Mutations in a minibinder against a DUF4286 domain-containing protein

The target was a DUF4286 domain-containing protein from Planctomycetota, possibly a single domain of it.

Target sequence: MGIDGLHLDPGDDRHRNTKCRIRRLMTYRYTVRAFFEHEGVADEWVRWLQEGHCREVLDGGARSAEILEIEDVENGFEVRYDFPDKAGFERYERTHAPSLREEGLARFPTERGITYERACGCVIHVEG

Starting binder sequence: DFEEILRELARRPDFSDYLLQEAAERYMRENGLGPEERRAFRKKFFGIMKRVAAERREREARQ

Modelled complex:
């Protein structure tokens, strides 16, 4: 936890600091959903991920990469990258993501009929 | 008008494809679009991009 100089409300400070600290140590998941106008472009994109791009994200610090086809969405895919913690994802975002993003957009510019939705967050529970 | 926003982005000297993707993601997020609304938005977005690309090609051809 950073600083307590803000004189936080009674009863909130220590519980929030502990919860924040625990979440910094948890697996951090970066999710990219991609939606395609054309099946052929989607196939090319998925193959590009399988043949190298996922490996490059692993080289950037992810522990795993999973690609799934989204049910009931025509030409919709989701890629899940798990990082050891949030700091690991932040390092990836500074050092690897800019060049990987540039490469992806050069190969798959928006005019080919592609949109993305991105999300990230801590994995706060695993059952199983 | 979102289409007009994309046209203005496409005319910028510092234009890059990243700006279009970021604008689309921001629009969906800021307007709180649910899954069905996002599906409709994506269909509209694909149509807008074709028009914007055609307009850009026309401008360049008139040099």
């Amino acid at each position: 936890m950073g600083i307590d100089g803000l004189h936080l409300d009674p009863g909130d400070d220590r519980h929030r600091n502990t919860k924040c600290r625990i979440r910094r140590l948890m697996t951090y998941r970066y999710t990219v959903r991609a939606f395609f106008e054309h099946e052929g472009v989607a196939d090319e994109w998925v193959r590009w991920l399988q043949e190298g791009h996922c490996r490059e994200v692993l080289d950037g610090g992810a522990r795993s990469a999973e690609i799934l086809e989204i049910e009931d969405v025509e030409n919709g895919f989701e890629v899940r990258y798990d990082f050891p913690d949030k700091a690991g994802f932040e390092r990836y975002e500074r050092t690897h993501a800019p060049s990987l993003r540039e490469e992806g957009l050069a190969r798959f510019p928006t005019e080919r009929g592609i949109t993305y939705e991105r999300a990230c967050g801590c994995v706060i529970h695993v059952e199983g | 008008d979102f289409e007009e926003i994309l046209r203005e982005l496409a005319r910028r000297p510092d234009f890059s494809d990243y700006l279009l993707q970021e604008a689309a993601e921001r629009y969906m997020r800021e307007n709180g679009l649910g899954p069905e609304e996002r599906r409709a938005f994506r269909k509209k977005f694909f149509g807008i991009m074709k028009r914007v690309a055609a307009e850009r090609r026309e401008r360049e051809a008139r040099q």

All structures and binding effects described here came from computation rather than measurement.

(1) The first variant carried I5E, in helix 1 of the binder, where the isoleucine had made no steady contact with the target. The mutation was predicted to render the binder more potent at binding, and the variant became the incumbent. The glutamate made no steady contact either, so the interface did not explain the gain. A charged side chain may simply have suited this part of the binder better than a hydrophobic one.

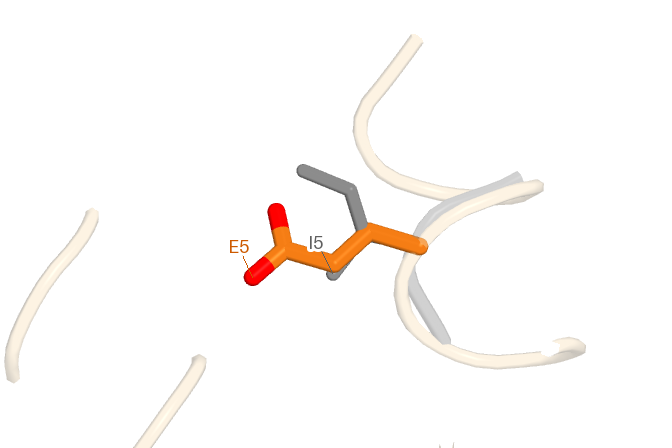
Close-up of I5E, with the old side chain in gray and the new one in orange; target residues, blue in close-ups, are too distant to be drawn here. Each close-up shows one of several predicted models, with close polar atoms joined by dashes; the description keeps to bonds found in a majority of the models.

(2) D17Q altered a helix 2 aspartate that lay against target P109 and T110 and hydrogen-bonded to both the side chain and backbone of T110. This variant was modelled as about equally effective at binding, and the incumbent was retained. The glutamine kept the hydrogen bonds to T110 and rested against target L105 and P109. The site therefore appeared to need a hydrogen-bonding group more than a negative charge.

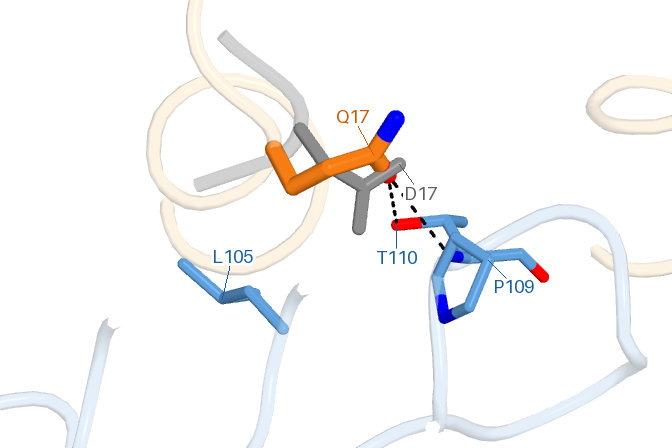
Close-up of D17Q with target L105, P109 and T110.

(3) R42A shortened a helix 3 arginine that lay across target F35 and T115 and formed a salt bridge with target E117. With this mutation, the predicted affinity fell sharply, and it was not kept. The binder could no longer be placed reliably on the target. Alanine offers neither the long stem that covered these strand residues nor the charge that paired with E117, and either loss could have mattered.

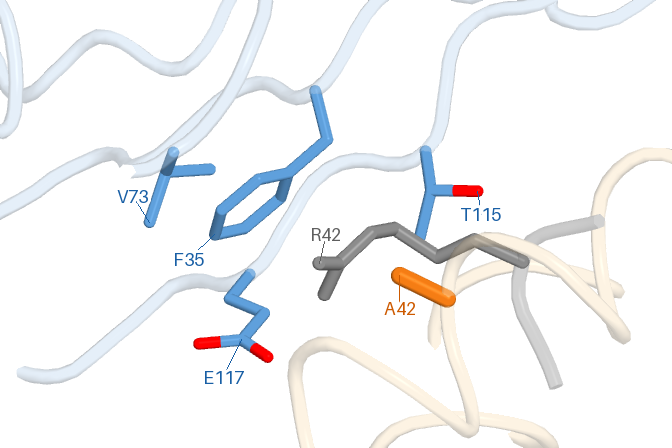
Close-up of R42A with target F35, V73, T115 and E117.

(4) Q21T+M28A changed two residues in helix 2. Binder Q21 had touched target T110 and Y116, with hydrogen bonds to T110 and to the backbone of I114 and Y116, while binder M28 had rested against target E117. The pair was predicted to make the binder far less potent and was discarded. No dependable model of the complex emerged. Threonine may have been too short to reach the target backbone, and alanine to reach E117, but the two effects could not be separated.

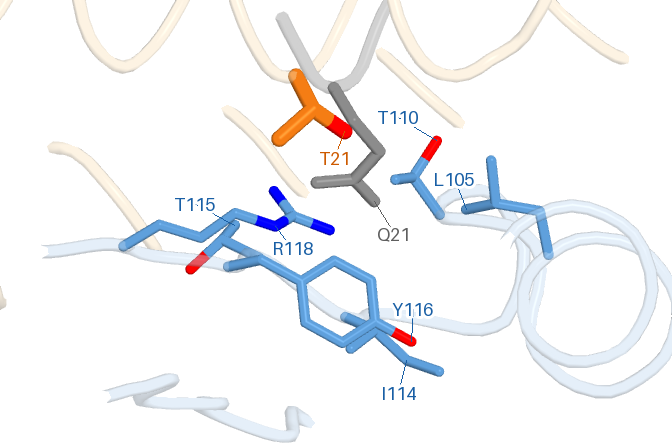
Close-up of Q21T with target T110, I114, Y116 and neighboring residues.

(5) R39N replaced a helix 3 arginine that only grazed D72 and V73 in a target loop. The variant was computed to be a weaker binder than the incumbent, which stayed in place. The asparagine had no steady contact with the target. So marginal an interaction hardly explained the loss, although the arginine may have been attracted to D72 from a distance, and asparagine is generally less favorable in a helix.

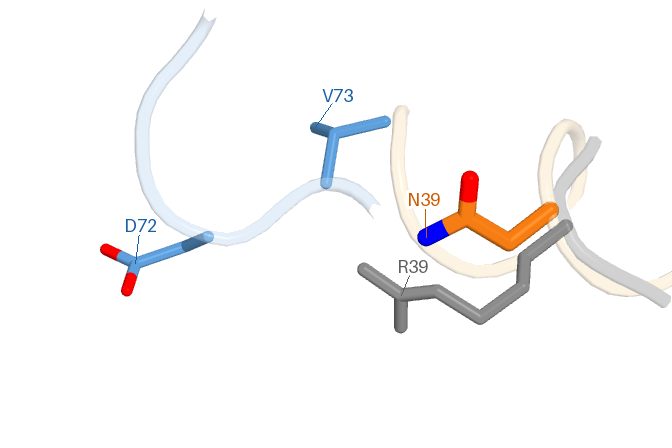
Close-up of R39N with target D72 and V73.

(6) E25K+F46N combined mutations in helices 2 and 3. Binder E25 had contacted target Y116 and E117 and held R118 through a salt bridge and a backbone hydrogen bond. Binder F46 had covered target F36, E37, G113, I114 and T115. The expected affinity dropped steeply, and the pair was not adopted. The binder's position on the target became uncertain. Lysine would bring a like charge toward R118, and asparagine would lack the broad nonpolar face of the ring, so either could have been responsible.

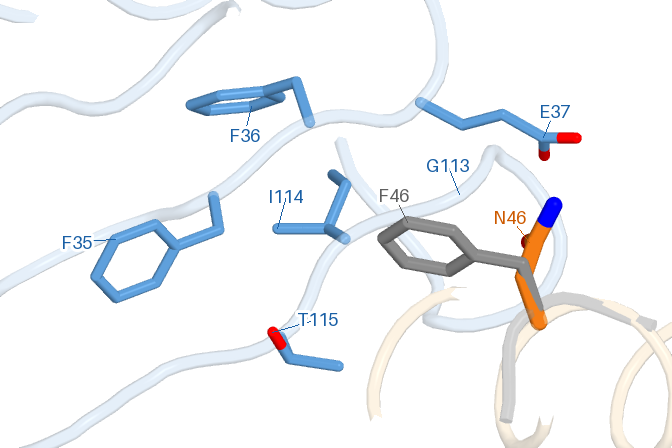
Close-up of F46N, laid onto the earlier design's pose, with target F36, E37, G113, I114 and T115.

(7) D17I returned to the binder aspartate that sat beside target P109 and hydrogen-bonded to T110. Isoleucine was predicted to leave the binder much less potent, and the incumbent stood. The modelling gave no trustworthy binding arrangement. Since glutamine had been tolerated here, the likely cause was the loss of hydrogen bonding to T110, perhaps compounded by the awkward fit of a branched side chain.

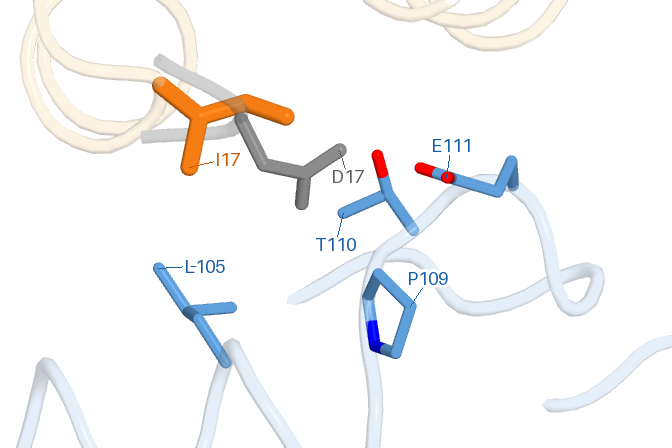
Close-up of D17I with target L105, P109, T110 and E111.

(8) L19M+K44E altered one residue in binder helix 2 and one in helix 3, neither in steady contact with the target. This variant was a stronger binder in the predictions and became the new incumbent. Both new side chains also stayed clear of the target, but binder Q21 gained a hydrogen bond to target R118. The benefit was presumably indirect, perhaps arising from how the helices sat together, and could not be assigned to either mutation alone.

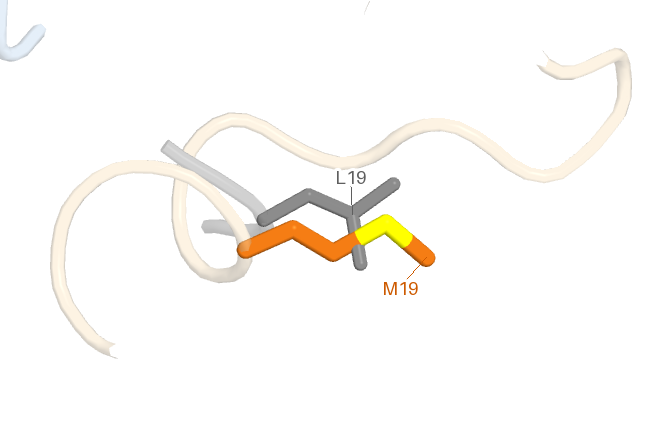
Close-up of L19M, with no target residue near enough to be drawn.

(9) M49S placed a small polar residue in helix 3, where the methionine had leaned on target T110. The computed affinity rose, and the mutation was carried forward alongside I5E+L19M+K44E. The serine still touched T110. Binder L20 and Q21 came into contact with that threonine as well, and Q21 exchanged its hydrogen bond to target R118 for one to the backbone of I114. Removing bulk may have let T110 settle more snugly between helices 2 and 3.

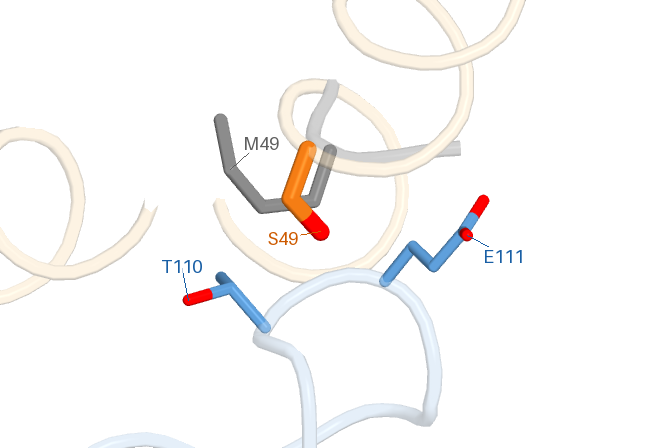
Close-up of M49S with target T110 and E111.

(10) S49Q replaced the newly introduced serine, which touched target T110, with a longer polar residue. This was predicted to render the binder far less potent, so serine was retained. The glutamine nevertheless contacted target T110 and E111 and hydrogen-bonded to the backbone of both, so the contacts alone did not account for the result. As serine had also outperformed methionine, the simplest inference was that this position favored a small side chain.

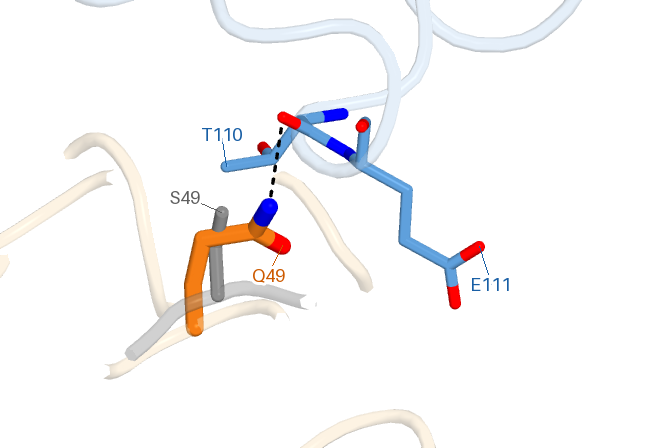
Close-up of S49Q with target T110 and E111.

(11) D17L+L20A changed neighboring positions on helix 2. Binder D17 had touched target P109 and hydrogen-bonded to T110, and binder L20 had rested against the same threonine. The variant was modelled as a much weaker binder and was set aside. It could not be positioned on the target with any certainty. Like isoleucine, leucine at position 17 cannot hydrogen-bond through its side chain, which offered a plausible explanation, although shortening L20 may have contributed.

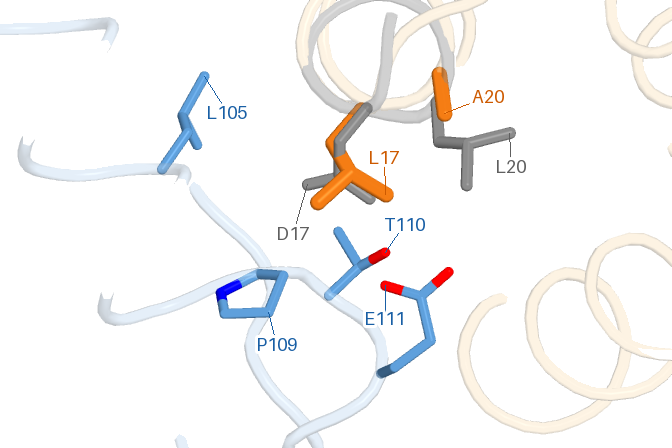
Close-up of D17L+L20A with target L105, P109, T110 and E111.

(12) R42M substituted a long, uncharged side chain for the binder arginine that spanned target F35 and T115 and paired with E117. The predicted affinity fell a long way, and the incumbent was unchanged. Again, no reliable complex was obtained. Methionine can mimic much of the nonpolar stem of arginine, so its failure suggested that the charged tip was important.

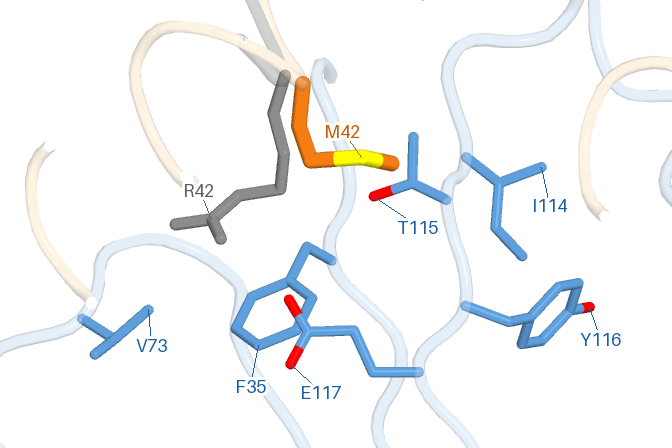
Close-up of R42M, laid onto the earlier design's pose, with target F35, T115, E117 and their neighbors.

(13) K50N replaced a helix 3 lysine that formed a salt bridge with target E37. The mutation made the binder less potent in the computations and was not kept. The asparagine only brushed target E37 and E111, and binder S49 lost its contact with T110. A short, neutral side chain probably could not hold this stretch of helix against the acidic loop residue.

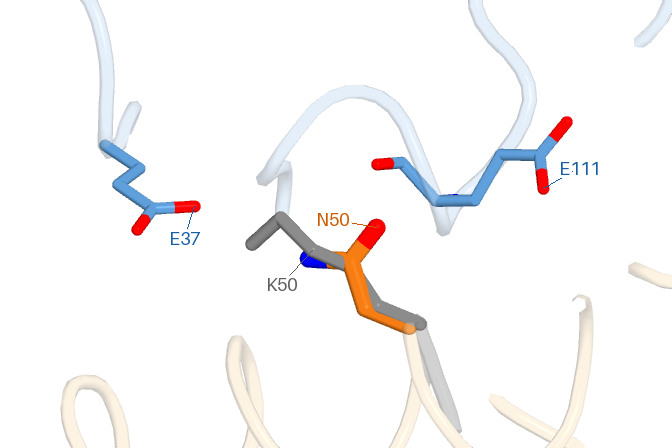
Close-up of K50N with target E37 and E111.

(14) R42Y+F46T changed residues one turn apart in helix 3. The arginine had engaged target F35, T115 and E117, and the phenylalanine had covered target F36, E37 and G113 through T115. The variant was expected to be a far weaker binder than the incumbent and was dropped. Its placement on the target was unresolved. Tyrosine could not supply the salt bridge, and threonine would cover much less surface than phenylalanine, but their separate costs remained unknown.

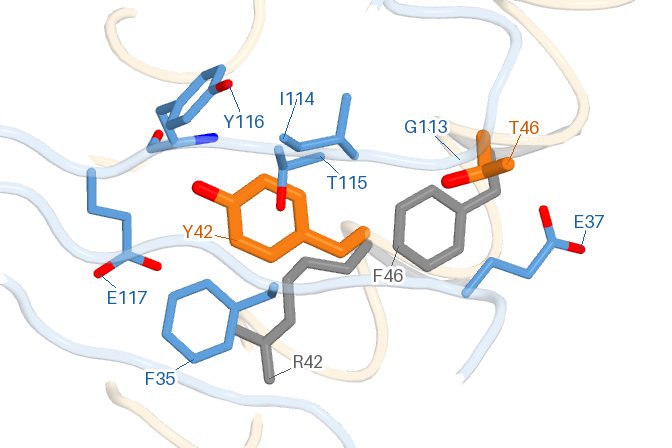
Close-up of R42Y+F46T, laid onto the earlier design's pose, with target F35, E37, G113, I114, T115, Y116 and E117.

(15) R57A removed an arginine late in helix 3 that formed a salt bridge with target E111. The modelled affinity held roughly steady, and the incumbent was retained. The alanine made no steady contact. Binder L20 and Q21 lost their close contact with target T110, and Q21 traded its hydrogen bond to the I114 backbone for one to R118. The salt bridge may have been worth little because it was peripheral and exposed to water.

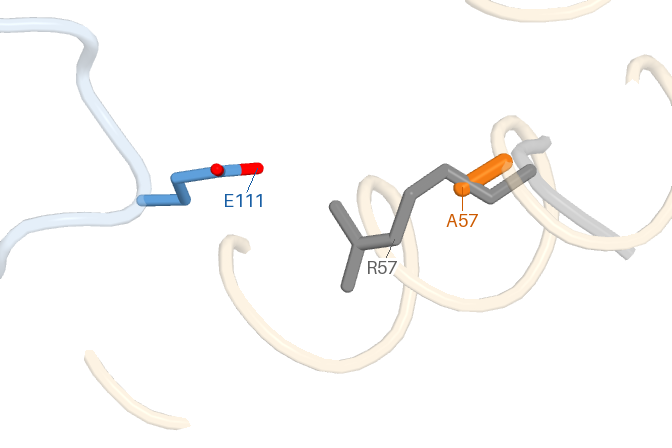
Close-up of R57A with target E111.

(16) R42P put proline in place of the helix 3 arginine that touched target F35 and T115 and paired with E117. It was predicted to render the binder much less potent and was rejected. The proline still touched F35 and T115, but the salt bridge was gone, as were the contacts of binder L20 with T110, R38 with E117 and F46 with T115. Proline may have distorted the helix, although the missing positive charge was the feature common to every replacement tried here.

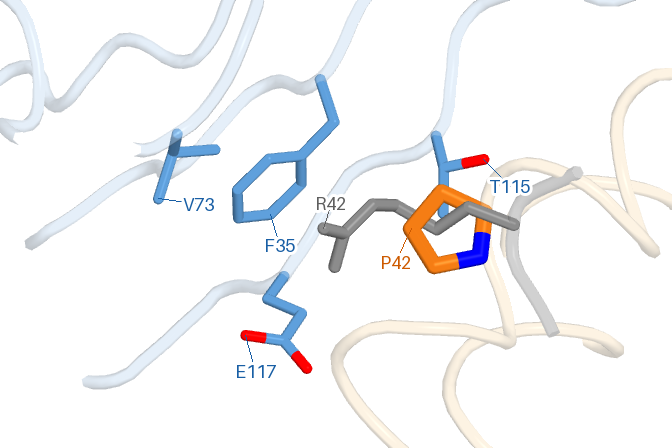
Close-up of R42P with target F35, V73, T115 and E117.

(17) Y18V shrank a helix 2 tyrosine that lay against R101 and L105 on a target helix. In the predictions, the variant bound about as well as the incumbent and did not displace it. The valine kept the contact with L105 but no longer reached R101. A modest hydrophobic side chain thus seemed sufficient here.

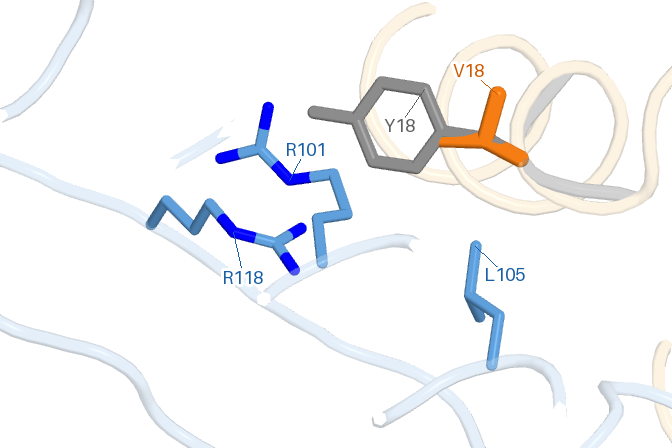
Close-up of Y18V with target R101, L105 and R118.

The best design overall carried I5E+L19M+K44E+M49S. It was predicted to bind far better than the starting design, and its interface was modelled with confidence.

Final binder sequence: DFEEELRELARRPDFSDYMLQEAAERYMRENGLGPEERRAFRKEFFGISKRVAAERREREARQ

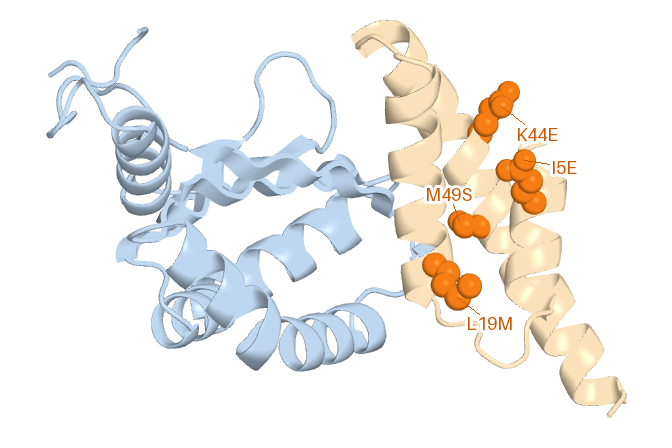
The whole final complex, with the target in pale blue, the binder in pale orange and the side chains that differ from the start as orange spheres.

Taken together, the predictions favored a binder that surrounded target T110 with helices 2 and 3 and engaged the adjoining strand from I114 to R118. The clearest preferences were for arginine at binder position 42, facing target E117; a hydrogen-bonding side chain such as aspartate or glutamine at 17, facing T110; and a small residue, serine, at 49. Lysine at 50, paired with target E37, and arginine at 39, near target D72, were each preferred to asparagine. Binder Q21, E25 and F46 made extensive contacts, and along with L20 and M28 they appeared worth preserving, although each was mutated only in combination.

The ring of binder Y18 and the salt bridge of binder R57 were individually dispensable in the models, and some predicted gains came from positions 5, 19 and 44, which had no steady contact with the target. The predictions argued against uncharged residues at position 42, hydrophobic residues at 17 and long side chains at 49, even one that added hydrogen bonds.